# Designing a minibinder for a DUF397 domain-containing protein

The site on this DUF397 domain-containing protein from Thermomonosporaceae posed a mixed chemical problem. It combined greasy helix and strand surfaces with acidic side chains and a loop rich in glycine and cysteine. A binder had to cover nonpolar atoms without stranding polar ones away from water. All structures and binding effects here were inferred by computation, not observed.

Target sequence: MSQQFQFQTSRACSEGCGGCCVEVATNLAATSGLVALRDSKTGIVNTFTAAEWRDFIAGAKAGQFDI

Starting binder: SSEEDIKEALKSNLKFLIHIAREVLDEADKDGKVDPKFVNGASRIHAKLAKTMEENVKDPDDELKKLNKEAADLIDQLAEKAAES

Folding the sequences together gives this model.
């Protein structure tokens, strides 16, 4: 239905990372192969492949943005 | 300017990468292991951010340069620990 990224604020933002308040959208990873990070201050979006994101998150043992 | 917005977004993305990488490094100091997949994923994410910086930022400020170097240094440390297993 929707083909839009749906962003969620990272847990790192609330943990006081000193200005790393990025939002992450994983909802299109299965269909588009992309994960998006949006800077909350500027709205600028950077995309990464689902494969590189999966490797990153799996190694971090973080559950918030697993795909 | 849009370049200033790009600089700020890169700083936020780099700080996020650094934050996660430091968490992984801190856990590895307890458990002694770093998953090579994390090194690969973090390195590729950082490479994308560095390429974006090179293509879109003509005059990176000192903070952006420092964050870029810090991310690279952390990934190198993690790669070194991953190779120890």

The 85-residue binder met the target mainly through two helices. Each trial mutated the current lead, the best binder so far, and was compared with it.

## Trial 1: Asparagine in place of Ser12

Ser12, in the binder's first helix, hydrogen-bonded to the target's Asp39 and Gly19 backbone. Asparagine, placed in the current lead, shifted predicted binding unfavorably and was dropped. It kept the Asp39 bond but lost the one to Gly19, perhaps because the longer amide fitted poorly.

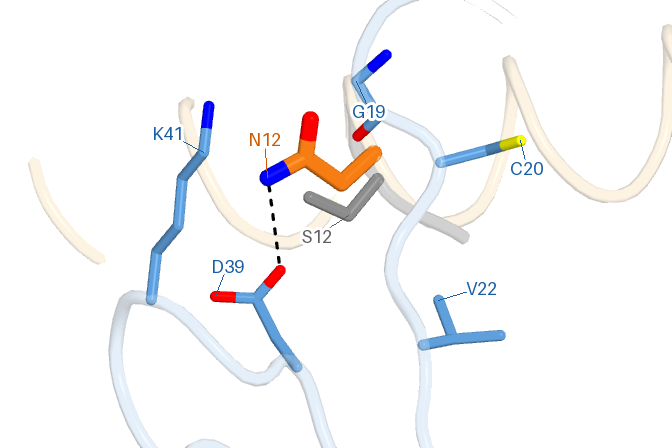
Asparagine in place of Ser12 near target Gly19 and Asp39, with the old side chain gray, the new one orange and target residues blue. Dashes in these pictures mark polar contacts in a single prediction; only those that persist from model to model count as bonds in the text.

## Trial 2: Glutamate in place of Asp5

Asp5, early in the first helix, rested against target Thr42. The model suggested that glutamate left affinity about where it was, so Asp5 stayed. The longer acid touched the same threonine and found no new partner.

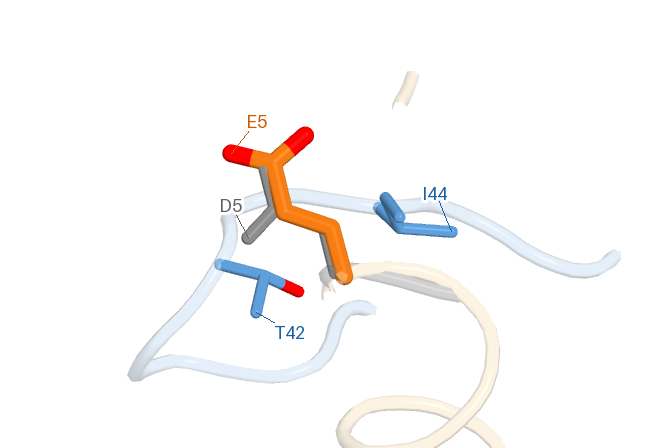
Glutamate in place of Asp5, with target Thr42 and Ile44.

## Trial 3: Methionine in place of Asn13

Asn13, in the first helix, only grazed target Val22, Leu37, Asn46 and Phe48. Methionine was predicted to be roughly neutral for binding and was not kept. It packed against target Leu37, Arg38 and Asn46, but closer contact brought no evident benefit.

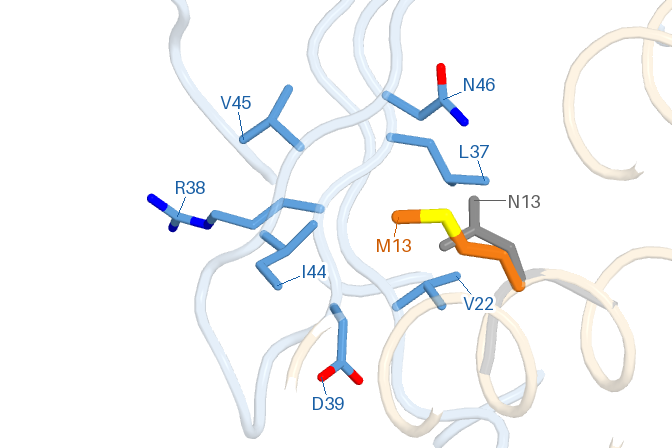
Methionine in place of Asn13, with target Leu37, Arg38 and Asn46.

## Trial 4: Tyrosine in place of Phe16

Phe16, in the first helix, lay among target Ser10, Ala12, Val22, Leu37, Trp53 and Phe56. Tyrosine shifted predicted binding very favorably, and this design became the current lead. The ring retained Ser10, Ala12, Val22 and Phe56 but lost Leu37 and Trp53. Its hydroxyl may have suited the pocket's polar edge, although it showed no hydrogen bond and the contacts did not explain the gain.

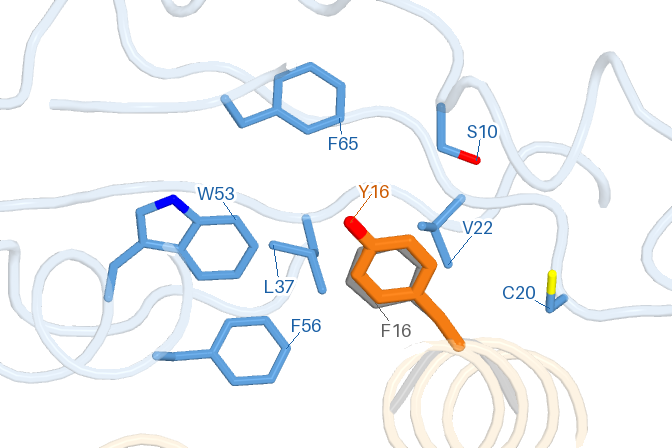
Tyrosine in place of Phe16, with target Ser10, Val22, Trp53 and Phe56.

## Trial 5: Asparagine in place of Ser12

In the current lead, Ser12 packed against and hydrogen-bonded to target Asp39. The model suggested that asparagine left affinity far lower, so serine stayed. The bond survived but the packing did not. Both trials at this position hinted that a compact polar group fitted best.

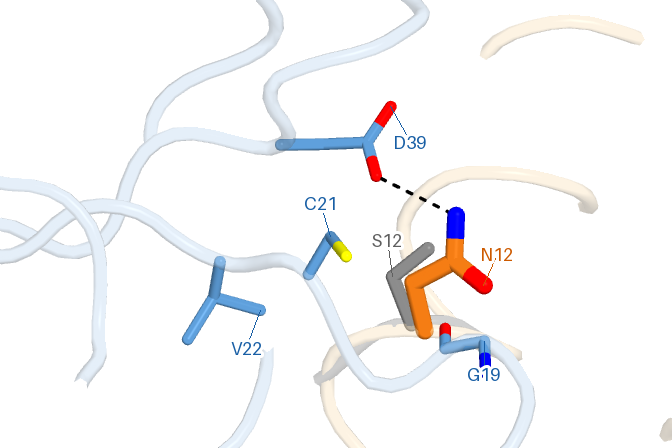
Asparagine in place of Ser12, with target Gly19, Val22 and Asp39.

## Trial 6: Methionine in place of Asp5

This mutation removed the charge from the binder residue beside target Thr42. It was predicted to be about neutral for binding and was set aside. Methionine touched Thr42 as both acids had, suggesting that charge mattered little here.

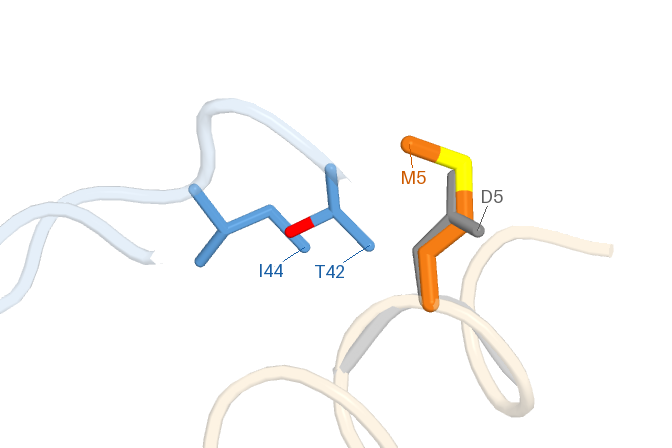
Methionine in place of Asp5, with target Thr42 and Ile44.

## Trial 7: Tyrosine in place of Gly41

Gly41, in the binder's second helix, lightly brushed target Glu52, Asp55 and Phe56. Tyrosine shifted predicted binding very unfavorably and was discarded. No reliable bound arrangement emerged. Lacking a side chain, glycine probably let the binder and target helices approach more closely than a ring could.

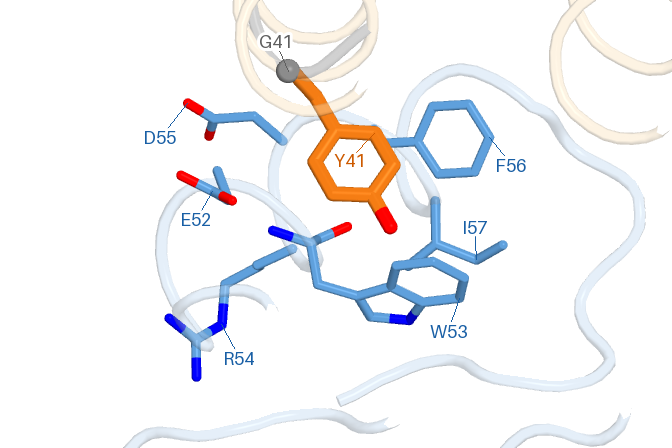
Tyrosine in place of Gly41, overlaid on the earlier pose, with target Glu52, Asp55 and Phe56.

## Trial 8: Methionine in place of Asn13, phenylalanine in place of Tyr16, lysine in place of Asn40

Binder Asn13 skimmed the target's strands, Tyr16 occupied the pocket by target Val22, and Asn40 hydrogen-bonded to target Asp55. The model suggested that the three mutations left affinity much lower, and none was kept. Met13 repeated its earlier packing, Phe16 regained target Leu37 and Trp53, and Lys40 scarcely reached Asp55 despite their opposite charges. Trial 4 implicated the loss of tyrosine, though the broken Asp55 bond may have contributed.

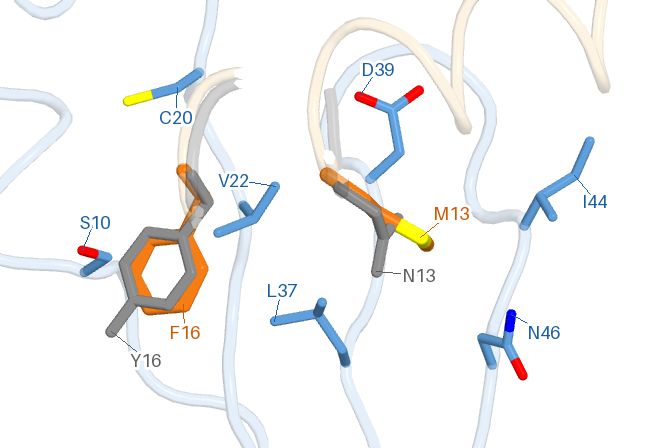
Phenylalanine in place of Tyr16 and methionine in place of Asn13, with target Val22, Leu37 and Asn46.

## Trial 9: Histidine in place of Tyr16, tryptophan in place of Glu27, glutamate in place of Asp31

Binder Tyr16 sat in its pocket, while Glu27 and the loop residue Asp31 hardly touched target Lys61. The set was predicted to be highly detrimental to binding and was dropped. The model could not place this variant with confidence. Histidine's smaller, more polar ring may have filled the pocket poorly, but its effect was not isolated.

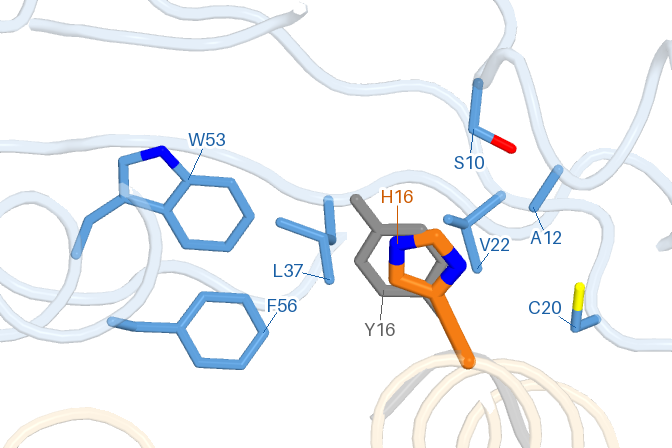
Histidine in place of Tyr16, overlaid on the earlier pose, with target Ser10, Val22 and Phe56.

## Trial 10: Leucine in place of Ala42, serine in place of Lys48, isoleucine in place of Leu49

In the binder's second helix, Ala42 touched target Phe56, Lys48 and Leu49 touched target Phe48, and Lys48 also hydrogen-bonded to the target's Thr47 backbone. Together the mutations shifted predicted binding very unfavorably, and the current lead stood. No new residue held a consistent contact, and binder Asn40 lost its bond to target Asp55. Crowding at position 42 or shorter reach at 48 could have unseated the helix.

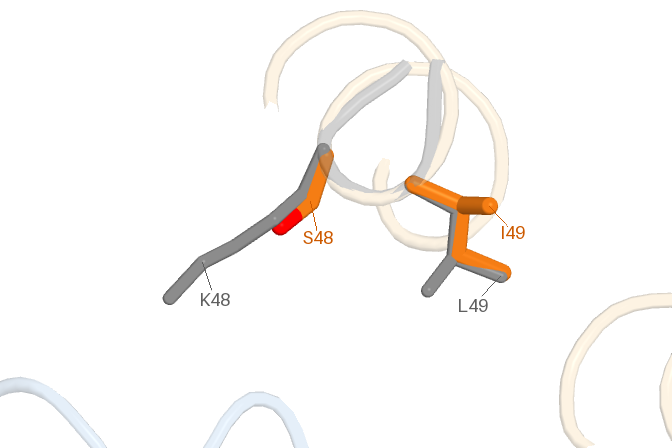
Serine in place of Lys48 and isoleucine in place of Leu49, with the old binder overlaid on the new pose and no target residue near enough to draw.

## Trial 11: Tryptophan in place of Ile45

Ile45, in the second helix, nestled among target Phe48, Trp53 and Phe56. The model suggested that tryptophan left affinity far lower, so isoleucine stayed. The complex had no dependable pose, probably because the bulky indole overfilled a space already well packed.

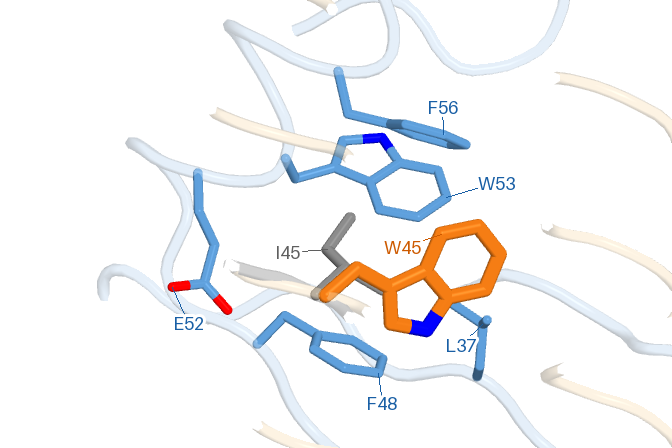
Tryptophan in place of Ile45, overlaid on the earlier pose, with target Phe48, Trp53 and Phe56.

## Trial 12: Alanine in place of Glu27, glutamine in place of Ala42, valine in place of Ile45

Binder Glu27 grazed target Lys61, while Ala42 and Ile45 met the aromatic patch around target Phe56. The combination was predicted to be strongly detrimental to binding and was not retained. Its placement was uncertain. Glutamine may have crowded Phe56, or valine may have left a gap, but the effects could not be separated.

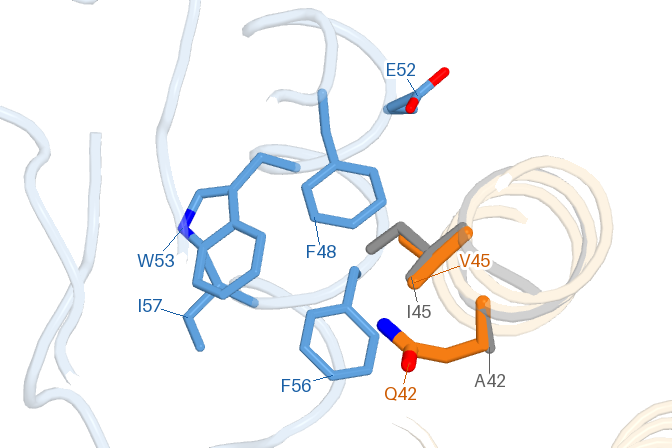
Valine in place of Ile45 and glutamine in place of Ala42, overlaid on the earlier pose, with target Phe48, Trp53 and Phe56.

## Trial 13: Glutamate in place of Asp5, serine in place of Thr52, alanine in place of Glu54

Binder Asp5 touched target Thr42, Thr52 brushed target Asn46, and Glu54 had no consistent partner. These mutations left predicted binding about where it was and were not adopted. The contacts were essentially unchanged, as would be expected of peripheral positions.

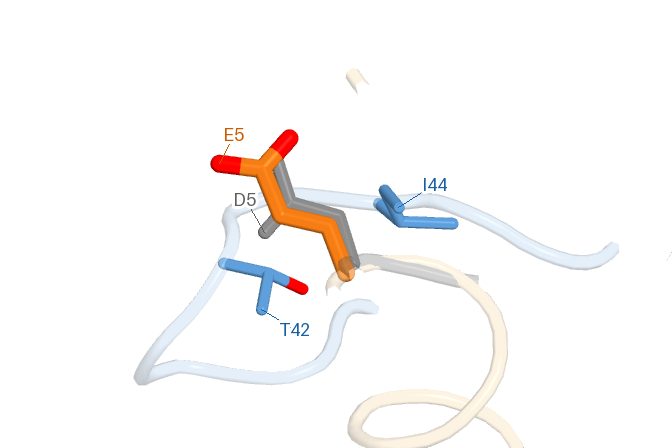
Glutamate in place of Asp5, with target Thr42 and Ile44.

## Trial 14: Valine in place of Tyr16, asparagine in place of His19, serine in place of Asn40

Binder Tyr16 and His19 both packed against target Ala12, and Asn40 hydrogen-bonded to target Asp55. The model suggested that the changes left affinity much lower, and they were discarded. No trustworthy pose was found. All three side chains became smaller, which plausibly removed support from both helices.

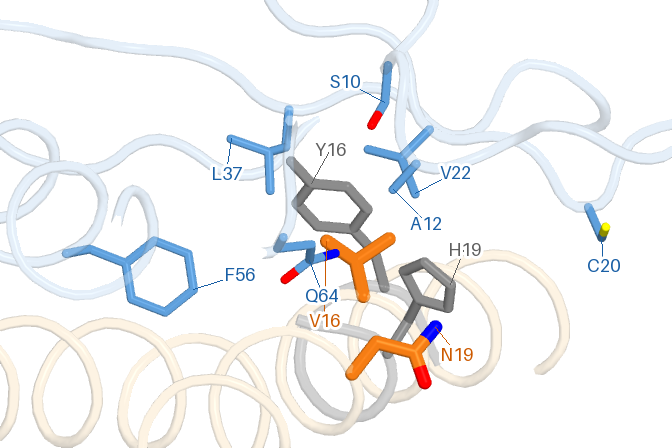
Valine in place of Tyr16 and asparagine in place of His19, with target Ser10, Ala12 and Val22.

## Trial 15: Leucine in place of Ile20, arginine in place of Glu27, leucine in place of Arg44

Binder Ile20 packed against target Phe56, Glu27 barely reached target Lys61, and Arg44 lay against target Glu52. The set was predicted to be beneficial for binding, and all three mutations entered the current lead. Leu20 touched target Ala60 as well as Phe56, Arg27 hydrogen-bonded to the Ala60 backbone and packed against Lys61, and Leu44 still met Glu52. A better grip on the end of the target helix may explain the gain, though no mutation was tested alone.

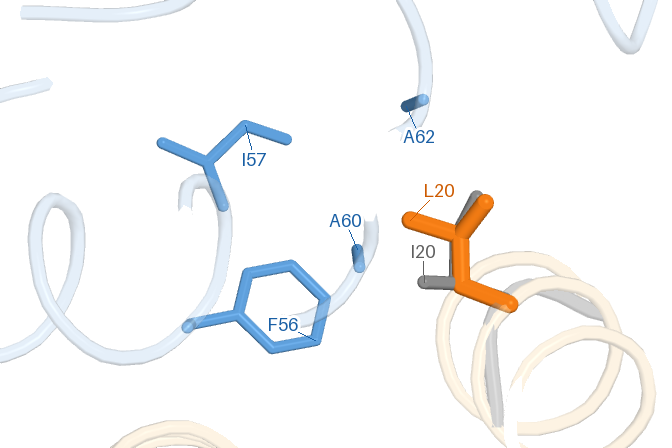
Leucine in place of Ile20, with target Phe56 and Ala60.

## Trial 16: Lysine in place of Tyr16

Binder Tyr16 now rested against target Ser10, Ala12 and Val22. Lysine shifted predicted binding very unfavorably, so tyrosine stayed. The model settled on no convincing complex. A flexible, charged chain was probably a poor substitute for a ring in this largely nonpolar pocket.

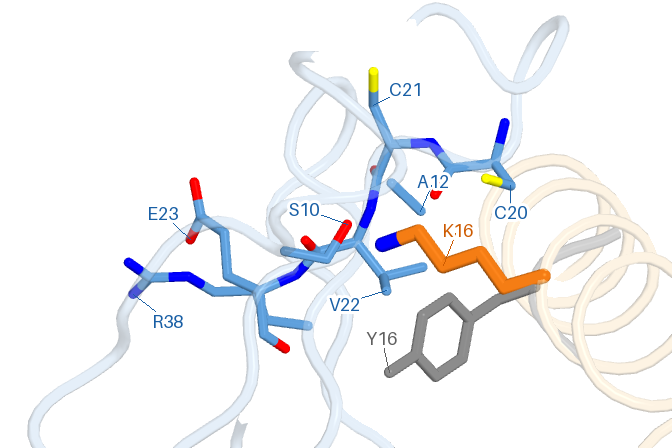
Lysine in place of Tyr16, overlaid on the earlier pose, with target Ser10, Ala12 and Val22.

## The resulting design

The best design came from trial 15 and carried the mutations to Tyr16, Leu20, Arg27 and Leu44. It was predicted to bind far better than the starting binder, with a confidently modelled interface.

Final binder: SSEEDIKEALKSNLKYLIHLAREVLDRADKDGKVDPKFVNGASLIHAKLAKTMEENVKDPDDELKKLNKEAADLIDQLAEKAAES

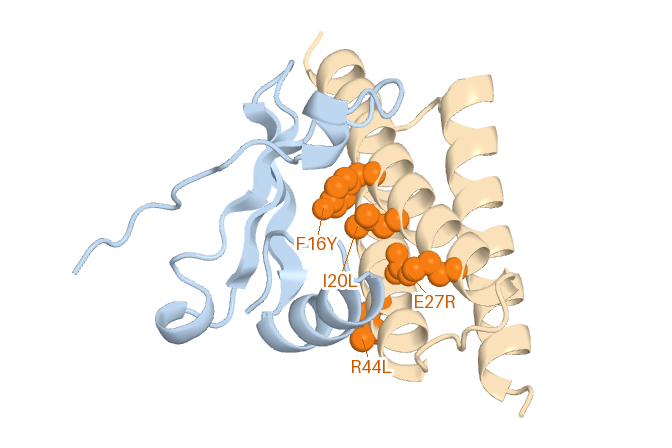
The final complex, with the target pale blue, the binder pale orange and side chains that differ from the start as orange spheres.

## What this target wants from a binder

The predictions favored tyrosine at binder position 16, beside target Ser10, Ala12 and Val22, and serine at 12, bonded to target Asp39. They favored a close fit over target Phe48, Trp53 and Phe56, with glycine at binder position 41, isoleucine at 45 and probably alanine at 42. Binder Asn40 and Lys48 supplied flanking hydrogen bonds, although neither was tested alone. Leu20, Arg27 and Leu44 were favored as a group, while positions 5, 13, 52 and 54 appeared tolerant of the changes tried.

The predictions argued against large rings at 41 or 45, asparagine at 12, and a charged or smaller residue at 16. Throughout, matching size and polarity to each pocket seemed to matter more than adding contacts.